The target is a DUF86 domain-containing protein from Nitrosopumilus.

Target sequence: MAAHDKLDTNYLAITELTSEINSIVRRSFDGGNKKLSSSDVEHILRITSDVASKIRPQLKELTVKP

Starting binder: MSEEEEIELELSEEQAKILKEIAKESNERRDKIYDKSEEIKKEYKESPDPEKSLRKVKKVLEKSEKVFERLVKKGKKLRKEFEKEAKELEEEQ

Predicted starting complex, target first:
């Protein structure tokens, strides 16, 4: 398996998660109401953390030596 | 209150700035990963070098991890600002 295939997996995961961030931002600014809910704040934290946690094990896998 | 309660607050100027930064930086990093992936694939297809590709992939992932770790910090700042506003409104009652 070529190493560049891991980037495709990361791109797909990151694309899905960033789409959720974009949706939250659009709703927060839509219609001029400019509101944010506590669940949206926690969701953003969860999304950013999830992306970091998906990358970290792949870096370890690529760094491990025999 | 014993039930999970959702609080909705008006977006402060600082919160709006942080939200925009998170969205912008995450979108930019997503696009950079795509561009680098296509570049690395093309290079490998033309001249296969597994060690070179591995080094480039690791560098892209290392930078991406650092970007998203920074975004986690921005998310924590957003939560802190949101909680500050919520407490101020609660104390006014």
């Amino acid at each position: 398996m070529a190493a560049h295939d891991k980037l495709d997996t990361n791109y797909l995961a990151i694309t899905e998660l960033t789409s959720e961030i974009n949706s939250i931002v659009r709703r927060s600014f839509d219609g001029g109401n400019k509101k944010l809910s506590s669940s949206d704040v926690e969701h953003i934290l969860r999304i950013t953390s999830d992306v970091a946690s998906k990358i970290r094990p792949q870096l370890k896998e690529l760094t491990v030596k025999p | 209150m014993s039930e999970e309660e959702e609080i909705e607050l008006e977006l402060s100027e600082e919160q709006a700035k942080i939200l925009k930064e998170i969205a912008k930086e995450s979108n930019e990093r997503r696009d950079k990963i795509y561009d680098k992936s296509e570049e690395i694939k093309k290079e490998y297809k033309e001249s296969p070098d597994p060690e070179k590709s591995l080094r480039k992939v690791k560098k892209v992932l290392e930078k991406s991890e650092k970007v998203f770790e920074r975004l986690v910090k921005k998310g924590k700042k957003l939560r802190k600002e949101f909680e500050k506003e919520a407490k101020e409104l609660e104390e006014e009652q």

All structures and binding effects here are predicted by computer, not measured in a lab.

Q: Do arginine in place of the binder's Lys41, glutamate in place of Ser64 and tyrosine in place of Phe82 make it a weaker binder?

A: Yes, it is predicted to be weaker. Arg41 keeps the salt bridge to the target's Asp8, while Glu64 sits near the target's nonpolar Ile14 and Ile55, plausibly a poor home for a charge. Tyr82 adds hydrogen bonds to the target's backbone at Leu36 and Ser38, but binder Ile7 loses its own bonds to that serine.

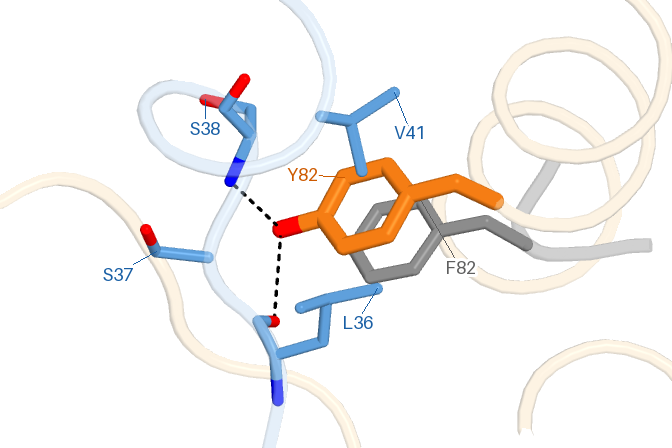
Tyrosine (new, orange) in place of Phe82 (old, gray), with target Leu36, Ser37, Ser38 and Val41 (blue). Each close-up shows one of several predicted models, with close polar atoms joined by dashes; the text counts only contacts that most of the models share.

Q: Is a mutant with glutamate in place of Ala16, phenylalanine in place of Tyr34 and lysine in place of Leu54 an upgrade?

A: Yes, a predicted upgrade, and it becomes the best design so far. On the binder's first helix, Glu16 still rests against target Phe29 and adds a salt bridge to target Lys34, a likely contributor. Phe34 keeps the contact with target Tyr11, while Lys54 holds target Leu62 but loses Ala3.

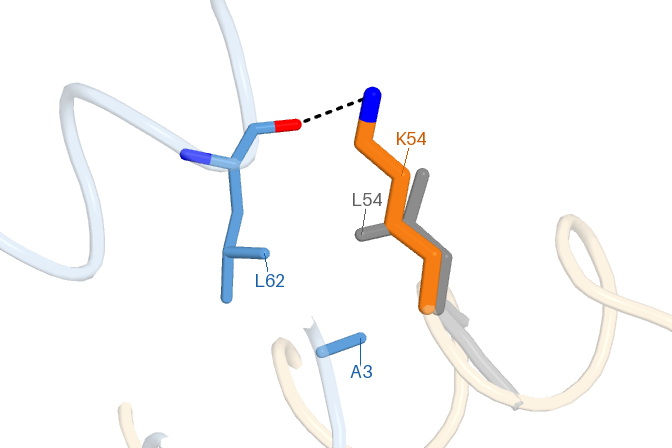
Lysine in place of Leu54, with target Ala3 and Leu62.

Q: In what direction, if any, do valine in place of Glu16 and glycine in place of Ala23 move binding?

A: Downward, as modelled. Val16 meets target Phe29 but cannot pair with Lys34's charge. Gly23 loses a faint contact with target Val25, and its flexibility may loosen the first helix.

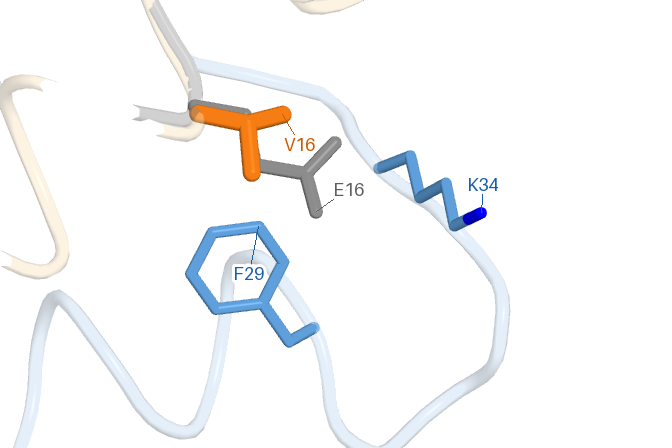
Valine in place of Glu16, with target Phe29 and Lys34.

Q: Do tryptophan in place of Phe34, leucine in place of Ser53 and threonine in place of Phe82 weaken the binder?

A: Yes, predicted binding is weaker. Trp34 still meets target Tyr11, and Leu53 sits more snugly against target Ala3 and His4. The likelier problem is Thr82, which only grazes target Val41 where the larger ring also covers Leu36, Ser37 and Ser38.

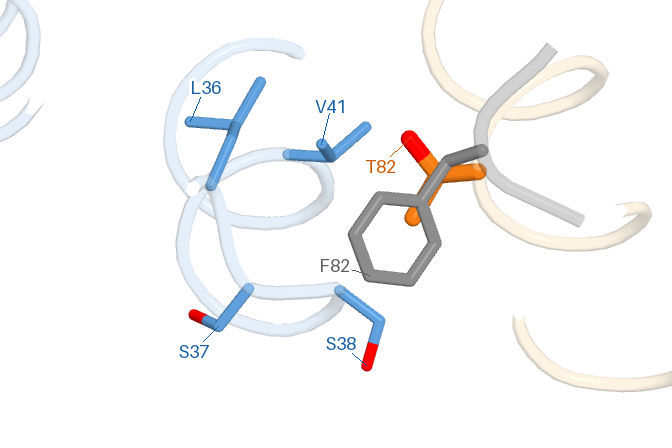
Threonine in place of Phe82, with target Leu36, Ser37, Ser38 and Val41.

Q: Is methionine in place of both Val57 and Leu61 an upgrade?

A: No, a large predicted downgrade. Both original second-helix residues press against target Leu7, and neither methionine does; Met61 shifts toward target Gln58 and Leu62. Compact, branched side chains seem to fit better here.

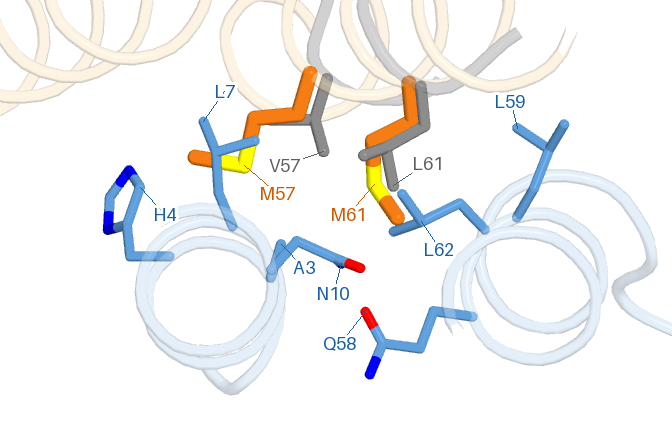
Methionine in place of Val57 and Leu61, with target residues including Leu7, Gln58 and Leu62.

Q: Which way, if any, do methionine in place of Glu16 and phenylalanine in place of Arg79 move binding?

A: Sharply downward, by prediction. Each replacement removes a salt bridge, Glu16's to target Lys34 and Arg79's to target Glu42. Phe79 also loses target Leu45, keeping only Val41. Greasy side chains apparently cannot stand in for these charges.

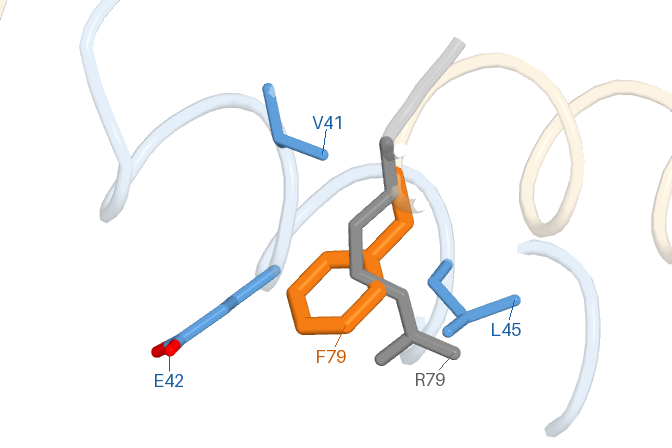
Phenylalanine in place of Arg79, with target Val41, Glu42 and Leu45.

Q: Do methionine in place of Leu11 and histidine in place of Ser53 make a weaker binder?

A: No, a stronger one in the prediction, and both carry forward. Met11, in a loop, keeps leucine's contacts with target Phe29, Lys34, Lys35 and Leu36. Where serine hardly reaches, His53 lies against target Ala3 and His4 and hydrogen-bonds to the latter, which may explain the gain.

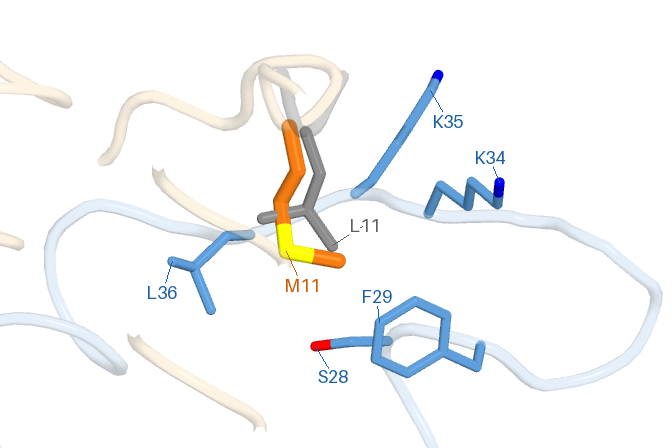
Methionine in place of Leu11, with target Ser28, Phe29 and Lys34 through Leu36.

Q: Is valine in place of Ile22, with threonine in place of Asn27, an upgrade?

A: No, more of a predicted sidegrade, and it is not kept. Val22 retains target Ile21 but loses Ile44, and Thr27 gives up the hydrogen bond to target Asn22. These lost first-helix contacts appear dispensable.

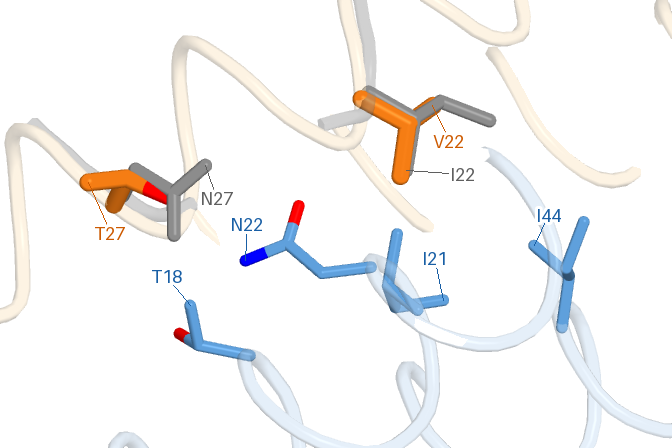
Valine in place of Ile22 and threonine in place of Asn27, with target Thr18, Ile21, Asn22 and Ile44.

Q: In what direction, if any, do tyrosine in place of Met11, phenylalanine in place of Lys41 and lysine in place of Val57 move binding?

A: Far downward, as computed. Tyr11 trades target Phe29 for a hydrogen bond to Ser28. Phe41 loses the salt bridge to target Asp8 and finds no lasting partner. Lys57 touches only target Leu7, bringing charge to a nonpolar spot, and binder His53 disengages. Any of these could hurt.

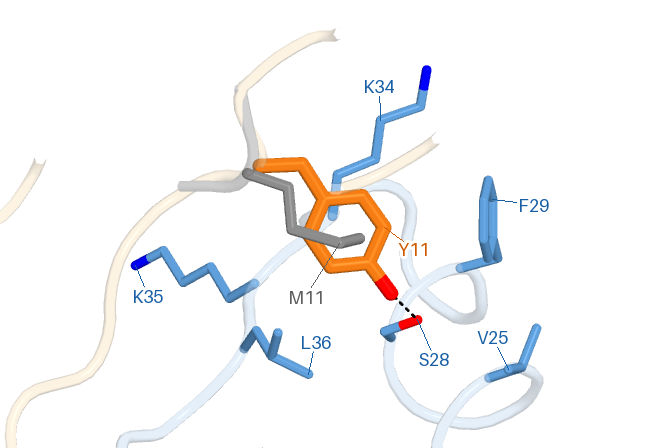
Tyrosine in place of Met11, with target residues including Ser28, Phe29 and Lys34.

Q: Do tyrosine in place of Ile7, isoleucine in place of Leu19 and tryptophan in place of Ser37 weaken the binder?

A: Yes, it is expected to be weaker. Tyr7 adds packing against target Ser38, and Ile19 switches from target Val25 to Leu36. Bulky Trp37 hydrogen-bonds to target Asp8 while binder Lys41 loses its salt bridge there, possibly a poor exchange.

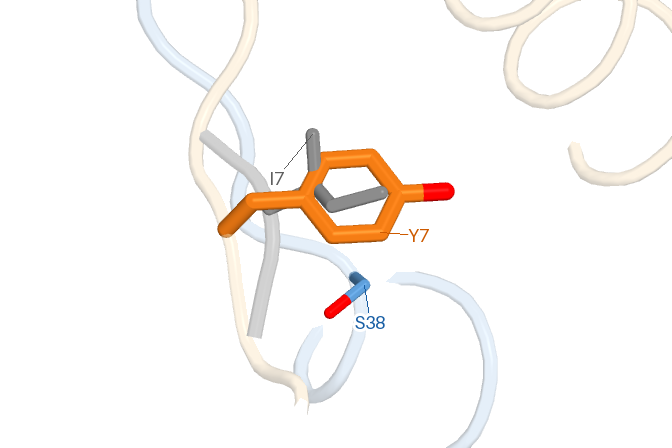
Tyrosine in place of Ile7, with target Ser38.

Q: Is glutamine in place of Ser26, with phenylalanine in place of Glu65, an upgrade?

A: No, a modelled sidegrade, so the best design so far stands. Gln26 reaches far enough to hydrogen-bond with target Thr18. Phe65 spreads beyond target Leu59 onto Ala52, Ile55 and Arg56, while binder Lys58 loses a hydrogen bond to target Thr63. The contacts don't clearly explain the flat result.

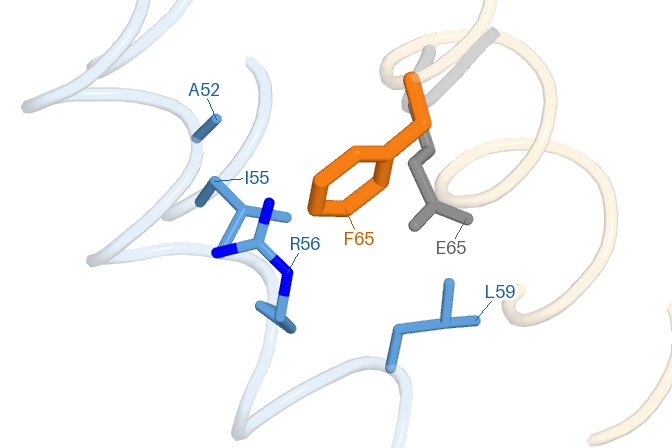
Phenylalanine in place of Glu65, with target Ala52, Ile55, Arg56 and Leu59.

Q: Which way, if any, do aspartate in place of both Leu9 and Glu69, and glutamate in place of Lys76, move binding?

A: Downward, in the prediction. In the binder's short strand, Asp9 pairs its backbone with target Lys35 instead of Leu36, and the preceding loop loses hydrogen bonds to target Ser37 and Ser38. Aspartate, a poor strand former, may upset the alignment. Asp69 keeps a salt bridge to target Arg56, while Glu76 nearly lets go of target Leu45.

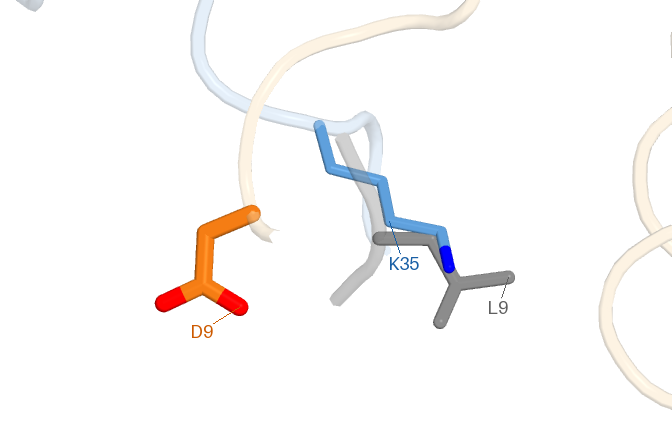
Aspartate in place of Leu9, with target Lys35 and the old binder laid onto the new pose.

Q: Do aspartate in place of Ser26 and arginine in place of Leu61 make a weaker binder?

A: Yes, far weaker by prediction. No reliable bound arrangement emerges, so the new contacts are unknown. Leu61 nestles among target Lys6, Leu7, Asn10 and Leu59, and Ser26 lies near target Ile14 and Leu17, so either replacement might bury a charge.

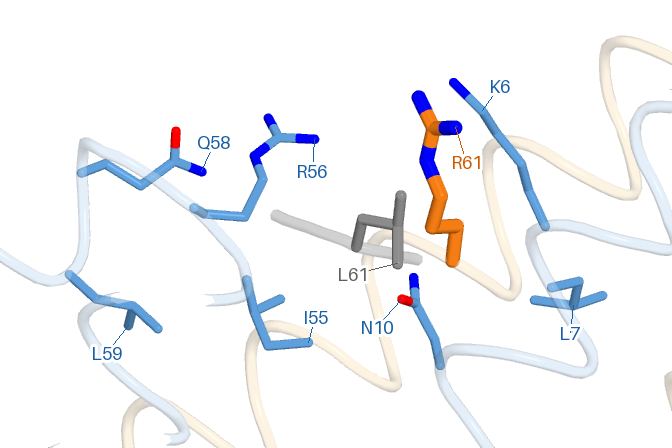
Arginine in place of Leu61, with target residues including Leu7, Asn10 and Leu59.

Q: Is alanine in place of Ser26, with isoleucine in place of Phe68, an upgrade?

A: Yes, a computed upgrade, and both are kept. Helix-friendly Ala26 settles against target Thr18, which serine only brushes, and hydrogen-bonds to it through the backbone. Ile68 keeps target Ile14, Val51 and Ala52, exchanging Leu17 for Thr48. Smaller nonpolar side chains may let the helices seat better.

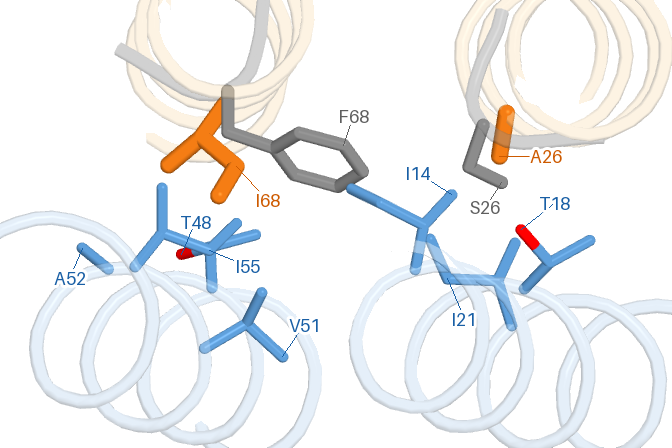
Isoleucine in place of Phe68 and alanine in place of Ser26, with target residues including Ile14, Thr18, Thr48 and Val51.

Q: In what direction, if any, do tyrosine in place of Met11 and alanine in place of Asn27 move binding?

A: Downward, as predicted. Tyr11 again hydrogen-bonds to target Ser28 and leaves Phe29, while Ala27 cannot bond to target Asn22. Since the Thr27 mutant tolerates losing that bond, tyrosine is the likelier culprit.

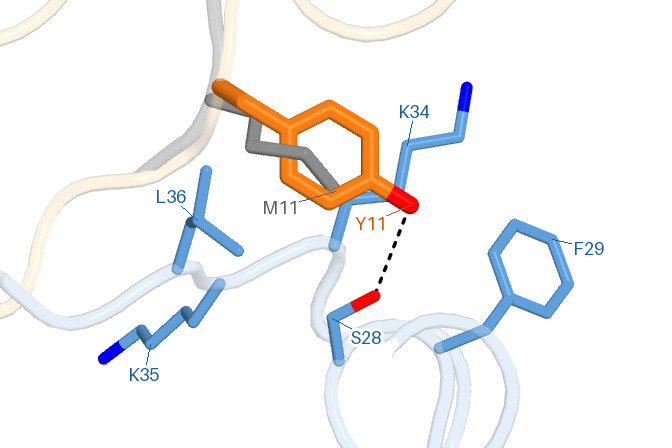
Tyrosine in place of Met11, with target Ser28, Phe29 and Lys34 through Leu36.

Q: Do histidine in place of both Glu6 and Ala26, and tyrosine in place of Met11, weaken the binder?

A: Yes, modelled binding is much weaker. His6 loses glutamate's hydrogen bonds to target Ser37 and Ser39. Tyr11 keeps methionine's contacts this time, but binder Glu16 loses its salt bridge to target Lys34. His26 adds hydrogen bonds to target Ile14 and Thr18, apparently too little to compensate.

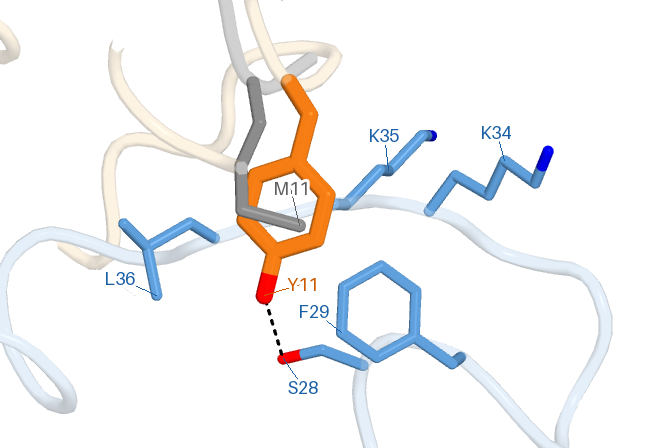
Tyrosine in place of Met11, beside target Ser28, Phe29 and Lys34 through Leu36.

The best design overall is predicted to bind far better than the start. It carries Met11, Glu16, Ala26, Phe34, His53, Lys54 and Ile68.

Final binder: MSEEEEIELEMSEEQEKILKEIAKEANERRDKIFDKSEEIKKEYKESPDPEKHKRKVKKVLEKSEKVIERLVKKGKKLRKEFEKEAKELEEEQ

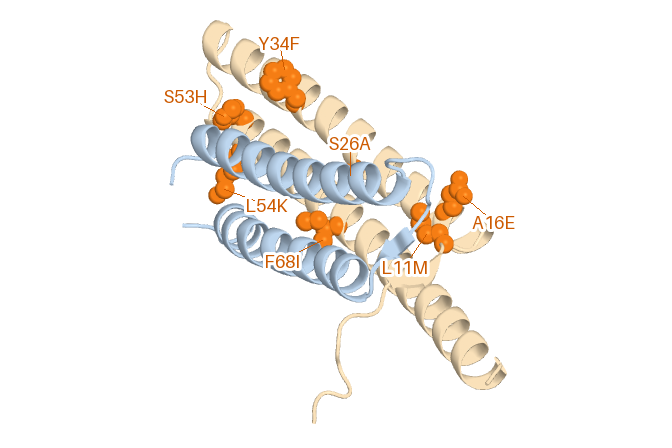
The final complex, with the target pale blue, the binder pale orange and side chains that differ from the start as orange spheres.

No replacement is tested alone, so what this target wants at each position is an inference. Along its helices, the predictions favor compact nonpolar side chains: binder Val57 against target Ala3 and Leu7, binder Leu61 against target Leu59, binder Ala26 against target Thr18, and binder Ile68 against target Ile14 and Val51. Around these they favor complementary charges, with binder Glu16, Lys41 and Arg79 facing target Lys34, Asp8 and Glu42, respectively.

At the target's strand, they favor intact backbone pairing from binder positions 7, 9 and 11, supported by hydrogen bonds from Glu6, a flexible nonpolar side chain at 11 and a phenylalanine ring at 82. The binder's His53 may help, though its contacts do not persist in the final model.

The predictions disfavor mutants that put charge or methionine at binder positions 57 and 61, aspartate at 9 or tyrosine at 11, or that give up the charge pairs at 16, 41 and 79, even when new contacts appear elsewhere.